Substitutions in a nanobody designed against phosphoribosyl-AMP cyclohydrolase

The target is phosphoribosyl-AMP cyclohydrolase from Archaeoglobus fulgidus.

Target sequence: MELQFDEKGLIPVITQDVKTKEVLMLAYANEEAIKLTLKTGFAHYWSRSRKKLWKKGETSGNVQRVVEIRYDCDCDALLYLVEQKGNACHTGNYSCFYRRLEGDEVRC

Starting nanobody, numbered sequentially along the chain: QLQLVESGGGLVQAGGSMRLSCAASGSLGIHPVGWHRQAPGKQRELVAAIDIYDTEYDDSVKGRFTISRDNTKNTVYLQMNSLKVEDTAVYYCARRRGLGAGANYWGQGTQVTVSS

The predicted pose of the binder on its target:
Amino acid sequence: MELQFDEKGLIPVITQDVKTKEVLMLAYANEEAIKLTLKTGFAHYWSRSRKKLWKKGETSGNVQRVVEIRYDCDCDALLYLVEQKGNACHTGNYSCFYRRLEGDEVRC
Amino acid sequence: QLQLVESGGGLVQAGGSMRLSCAASGSLGIHPVGWHRQAPGKQRELVAAIDIYDTEYDDSVKGRFTISRDNTKNTVYLQMNSLKVEDTAVYYCARRRGLGAGANYWGQGTQVTVSS
Repeated sequence: MELQFDEKGLIPVITQDVKTKEVLMLAYANEEAIKLTLKTGFAHYWSRSRKKLWKKGETSGNVQRVVEIRYDCDCDALLYLVEQKGNACHTGNYSCFYRRLEGDEVRC
Repeated sequence: QLQLVESGGGLVQAGGSMRLSCAASGSLGIHPVGWHRQAPGKQRELVAAIDIYDTEYDDSVKGRFTISRDNTKNTVYLQMNSLKVEDTAVYYCARRRGLGAGANYWGQGTQVTVSS
């Protein structure tokens, strides 16, 4: 089985709470981020904006302890089932998907 | 539920070879799998681990043991060569959270006895 990375060497990662099944975030990983995740058991990602590898929660302590990794049928996306310490979103929310699209207003 | 079943253990003379098999009843995915051993009166220790990218070995078995994975059979192997009496232990297969992290699924173990 071989993972399918995009033309920039990235694969999307959906991260989900292993107990509640709440979707916490969508991020990207390059091969090195996946290797570190497999080595340590803690989620690592690639920041597209900062062009750097990062361990989720390294500074805040809000780490994601990976319990299980799944991949989709085309091997081009990953699902991390995690035990989330603290809040996943830097905005202080447990999930990054806490805002509804209502009417025609977008609030970022 | 994932179940791991070890096989291939037994009695072997020092200097001999033996191959252990770990068959999984469910998908191993991309998770690391490790072989561990526990000698009488000692703590269980990691012997070798494999994921889709890397392998790791305890220093005491480097050059003598080889871990490998057959994804079509959903099976992980431990080839043990140049066996020593000190390799005598119950050998356990485990699915690990990471190569350097703990295991969350264990097999029942298989006895390996190396006689002089």

Every structure and outcome described here comes from prediction rather than measurement.

The first variant makes the substitution L99E in the binder's CDR3, and its predicted affinity is far lower. L99 forms backbone-to-backbone hydrogen bonds with target L38 and K39, near the end of a helix. With glutamate there, the model finds no reliable placement for the binder, despite the opposite charge of the lysine. One possible reason is the cost of drawing a carboxylate out of water beside the helix's carbonyl oxygens. The starting sequence remains the working design.

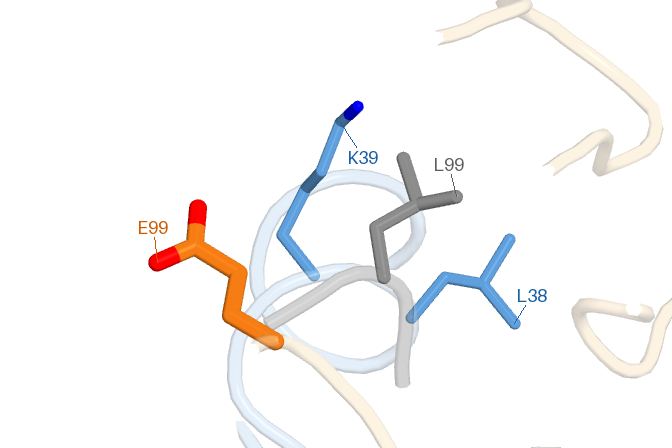
L99E beside target L38 and K39, with the old side chain in gray, the new one in orange and target residues in blue. The close-ups each come from a single predicted structure, whose polar contacts are dashed; the discussion ignores those that don't recur across predictions.

With L99Y at the same position, predicted affinity is about the same. Tyrosine keeps both backbone bonds and also rests against target K39. Elsewhere, binder R97 gains contact with target V67, while binder D51 loses contact with target L38. The position appears to accept either large uncharged side chain, as suits a residue held through its backbone. Leucine stays.

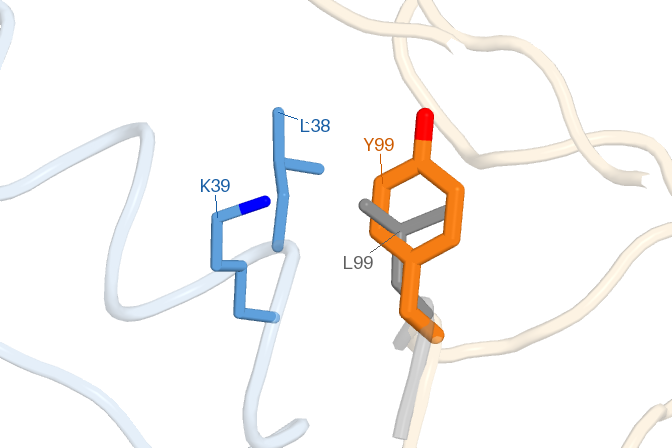
L99Y with target L38 and K39.

P32Y, in CDR1, makes the nanobody far less likely to bind, by the model. The proline only grazes target L38, yet the tyrosine variant cannot be placed with confidence. Proline may hold the loop in shape, or there may be too little room for an aromatic ring; the contacts do not settle which. The substitution is dropped.

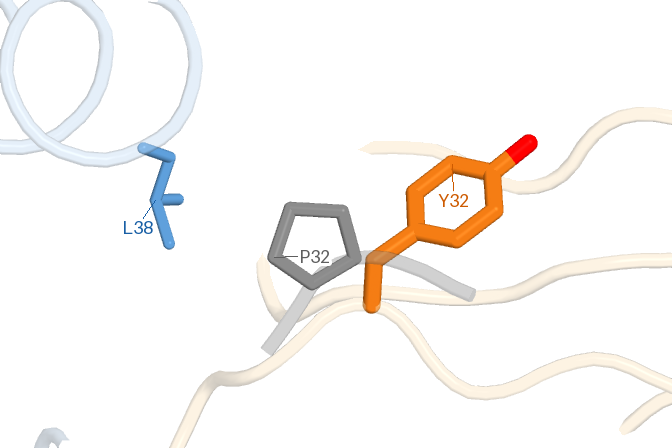
P32Y next to target L38.

The next variant combines R97F and G100Y in CDR3, and predicted affinity is higher. R97 hydrogen-bonds to the backbone of target G41, but also lies against target R65, bringing two positive charges together. F97 gives up that bond, removes the repulsion and packs against R65 and V67 on a target strand.

Y100 preserves the glycine's backbone bond to target K39 and adds side-chain packing there. The same lysine gains a salt bridge with binder D54 and contact with binder L99. Either substitution could account for the improvement, and both enter the working design.

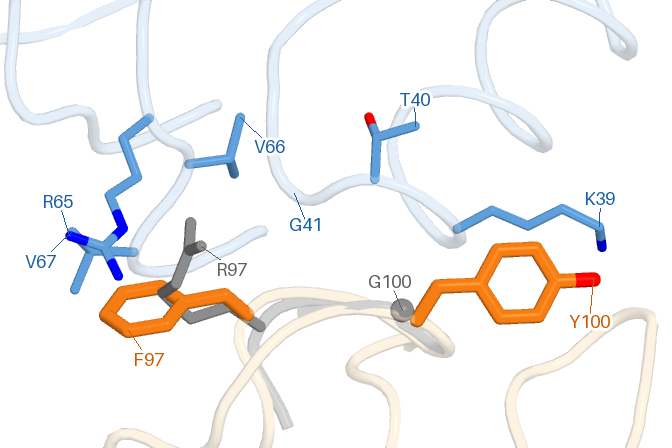
R97F and G100Y with target residues including K39, G41, R65 and V67.

H31F, in CDR1, gives a far lower predicted affinity. H31 lies against target E68 and I69 and hydrogen-bonds to the backbone of I69. Phenylalanine offers a flat ring too, but has no nitrogen to make that bond, and no dependable complex emerges. The polar link to the strand therefore seems important, and histidine is retained.

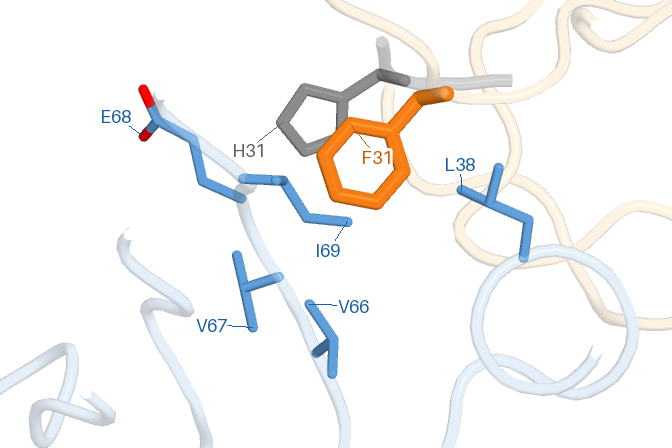
H31F with target L38 and the stretch from V66 to I69.

For the neighboring substitution I30H, predicted affinity is also far lower. I30 sits among target M1, L38 and I69, a nonpolar patch assembled from a loop, a helix and a strand. Histidine leaves the binding geometry uncertain, probably because its polar ring suits this patch less well than a branched hydrocarbon does. The working design keeps I30.

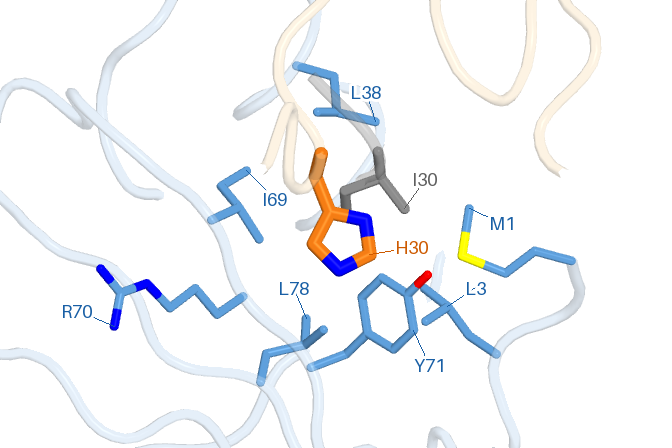
I30H laid onto the earlier design's pose, near target M1, L38, I69 and Y71.

The G29V variant is more likely to bind, by the model. Glycine only brushes target M1 and Y71, whereas valine packs against M1, although binder I30 loses its contact with target L38. Added nonpolar surface against the methionine is a plausible source of the gain, and valine may also make CDR1 less flexible. V29 is carried forward.

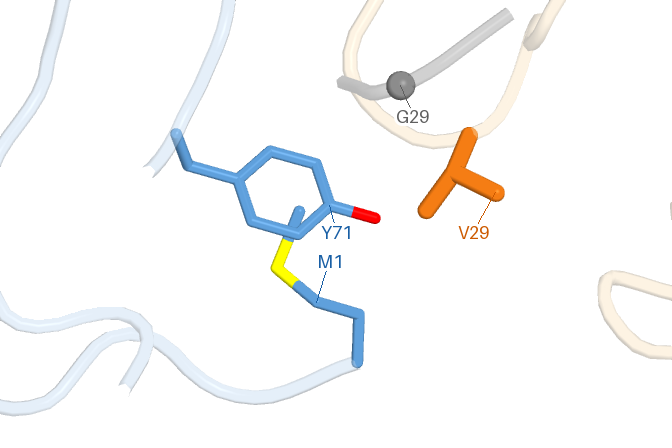
G29V beside target M1 and Y71.

G102P, in CDR3, leaves predicted affinity essentially unchanged. Neither glycine nor proline makes a lasting contact with the target. Proline restricts the backbone considerably, but this part of the loop seems to tolerate the restriction without benefiting from it. Glycine remains.

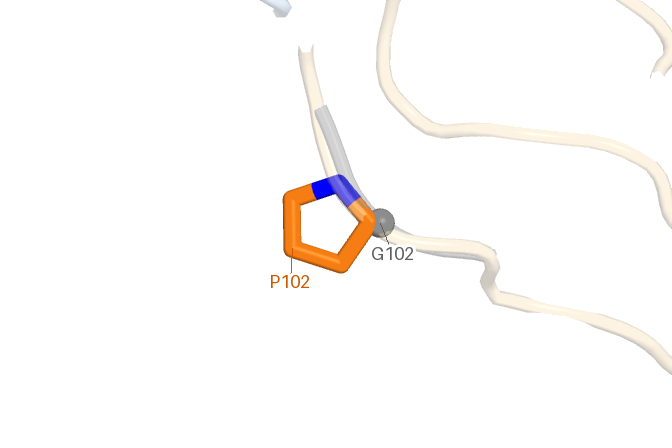
G102P, with no target residue close enough to be drawn.

When V29A and I30V are made together, predicted affinity is lower. Position 29 exchanges its contact with target M1 for one with Y71. Position 30 makes the same exchange while keeping target I69, and binder Y53 gains contact with target I34. Both shortened side chains thus leave M1, which suggests that the new contacts are a poor trade for covering the methionine. The loss cannot be assigned to either substitution alone, and neither is kept.

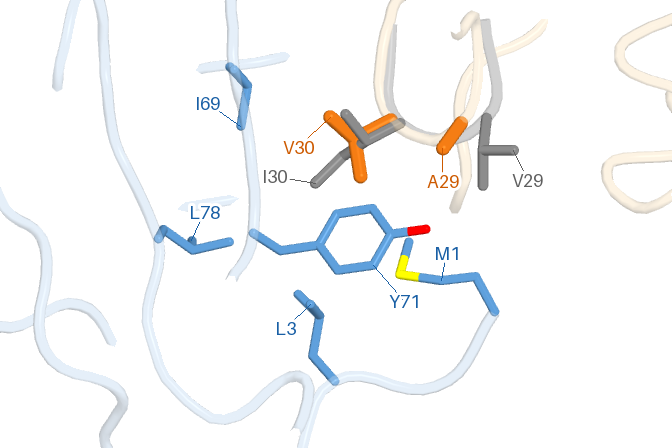
V29A and I30V with target residues including M1, I69 and Y71.

Y53W, in CDR2, makes binding less likely, by the model. Y53 lies along the target helix against E31, K35 and L38. Tryptophan keeps these contacts, reaches I34 as well and forms a hydrogen bond to E31. The contacts do not explain the decline, and they show that a side chain can touch more of the target without improving the prediction. Tyrosine stays.

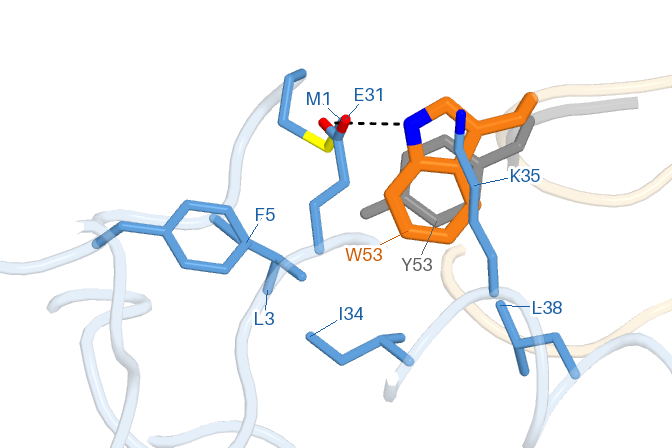
Y53W with target residues including E31, I34, K35 and L38.

F97R restores the starting residue at position 97, and predicted affinity is far lower. The phenyl ring that covers target R65 and V67 is gone, and the model no longer settles on a complex. Renewed repulsion from R65 is a reasonable explanation, though an incomplete one, since the starting design does dock with arginine here. This reversal supports a role for F97 in the working design, which retains it, but leaves the separate contribution of Y100 unknown.

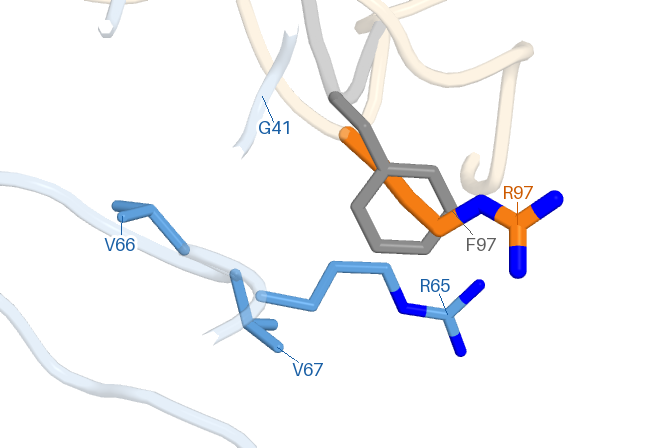
F97R laid onto the earlier design's pose, with target G41, R65, V66 and V67.

With Y53N, the nanobody is far less likely to bind, by the model. The tyrosine ring spans target E31, K35 and L38, while the asparagine variant has no well-defined position on the target. Even glutamate and lysine have hydrocarbon stems on which a ring can rest, and a short polar amide probably cannot cover that surface. The variant is set aside.

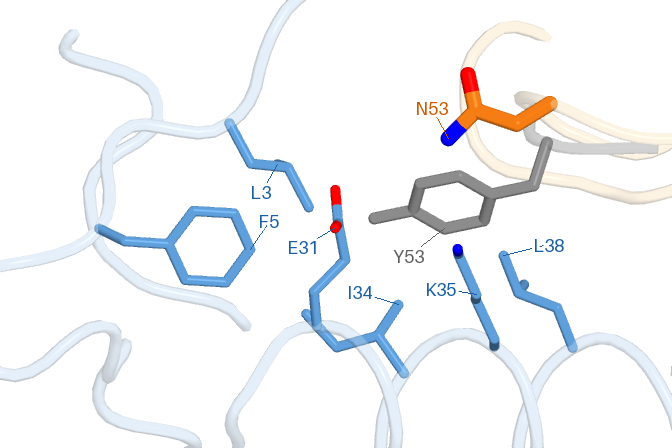
Y53N laid onto the earlier design's pose, near target E31, I34, K35 and L38.

Predicted affinity is far lower for G98D, in CDR3. G98 makes only glancing contact with target L38, K39, T40 and G41, where the helix gives way to a loop. Aspartate yields no trustworthy arrangement of the two proteins. Its charge may be unwelcome there, or a side chain may simply obstruct the close approach of the backbones. G98 is kept.

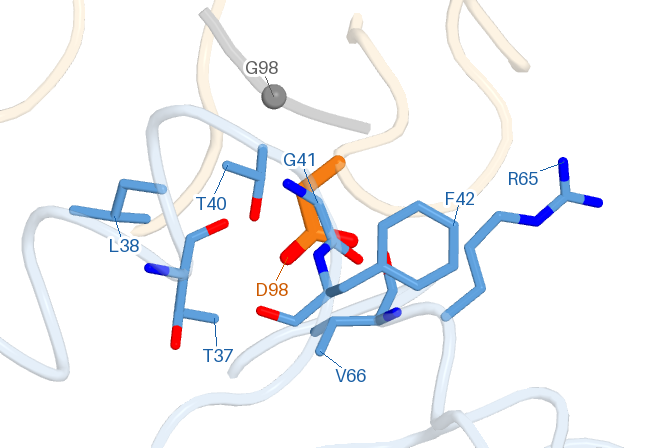
G98D laid onto the earlier design's pose, near target T37, L38, T40, G41 and R65.

G98Y puts an uncharged ring at the same site, and predicted affinity is again far lower. Glycine's light contact with the helix end once more gives way to an uncertain complex. Charge alone cannot explain both results, so limited space, or a backbone conformation that favors glycine, is the better inference. The working design is unchanged.

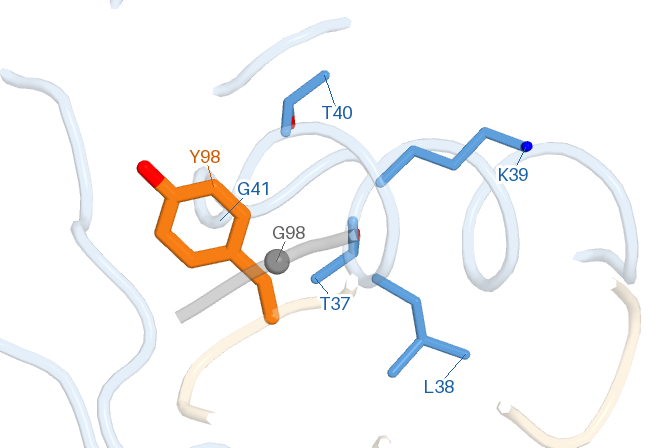
G98Y with the target stretch from T37 to G41.

A variant carrying Y53D and L99M is far less likely to bind, by the model. In the working design, Y53 covers the target helix, and L99 bonds to the backbone of target L38 and K39 while leaning on K39. The variant cannot be docked reliably. The earlier asparagine result casts suspicion on Y53D, which would also put a negative charge near target E31, but L99M is not tested alone. Neither is adopted.

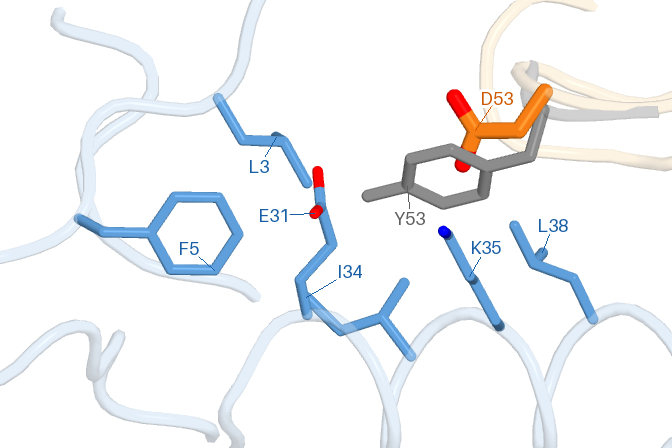
Y53D laid onto the earlier design's pose, with target E31, I34, K35 and L38 nearby.

D51T, in CDR2, gives a higher predicted affinity. Both aspartate and threonine touch target L38. Around them, binder Y53 gains contact with target I34, and the salt bridge between binder D54 and target K39 disappears. A neutral side chain with a methyl group is plausibly a better neighbor for leucine than a carboxylate, and the salt bridge appears dispensable. T51 joins the working design.

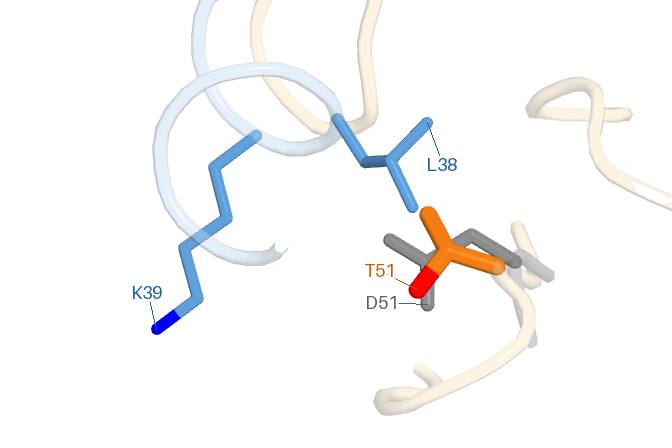
D51T beside target L38 and K39.

Pairing Y53Q with N104W makes predicted affinity far lower. Before the change, Y53 rests on target E31, I34, K35 and L38, while N104, in CDR3, scarcely reaches target V67. Afterward, the binder's placement is unresolved. Loss of the ring at position 53 would fit the asparagine and aspartate results, although the bulky tryptophan could contribute too. Both substitutions are discarded.

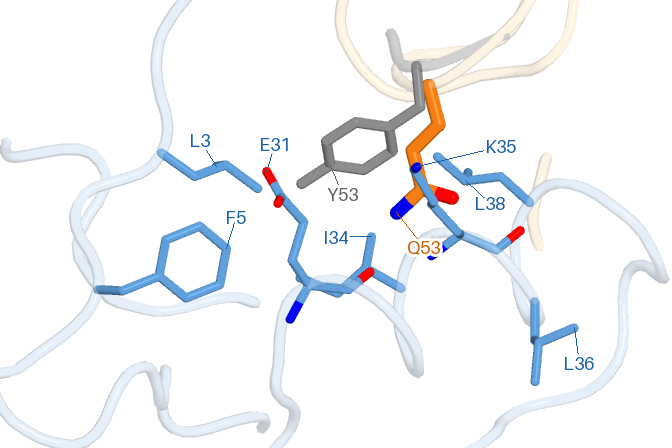
Y53Q laid onto the earlier design's pose, with target residues including E31, I34, K35 and L38.

The best design overall carries G29V, D51T, R97F and G100Y. Its predicted affinity is far higher than that of the starting nanobody, and its interface is modelled with confidence.

Final sequence: QLQLVESGGGLVQAGGSMRLSCAASGSLVIHPVGWHRQAPGKQRELVAAITIYDTEYDDSVKGRFTISRDNTKNTVYLQMNSLKVEDTAVYYCARRFGLYAGANYWGQGTQVTVSS

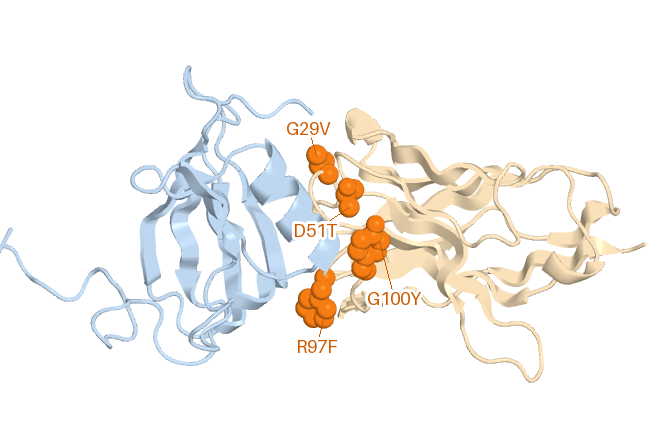
The whole final complex, with the target in pale blue, the binder in pale orange and the side chains that differ from the start as orange spheres.

Against this target, the predictions favor largely nonpolar packing held in register by hydrogen bonds to the target backbone. In CDR1, they favor aliphatic side chains large enough to reach target M1: V29, which also meets target Y71 in the final complex, and I30, which meets target I69. Binder H31 supplies a hydrogen bond to the backbone of I69. Binder R95 adds one to the backbone of target V67, although no variant tests its importance.

On the helix, target L38 is surrounded by binder P32, T51, I52 and Y53. The predictions prefer neutral threonine to aspartate at position 51, and tyrosine at position 53 to either the larger tryptophan or a small polar residue. In CDR3, they favor phenylalanine at 97 over target R65 and V67, glycine at 98, and uncharged residues at 99 and 100 that bond to the helix backbone and lie against target K39. Leucine and tyrosine fare about equally at 99, while tyrosine at 100 is supported only as part of a pair.

The changes the predictions disfavor are a positive charge at binder position 97, a carboxylate at 99, a polar ring at 30, joint shortening of 29 and 30, and loss of the hydrogen-bonding ring at 31. They also favor leaving P32 and G98 in place, since light contact with the target does not mean that a position can accept a larger side chain.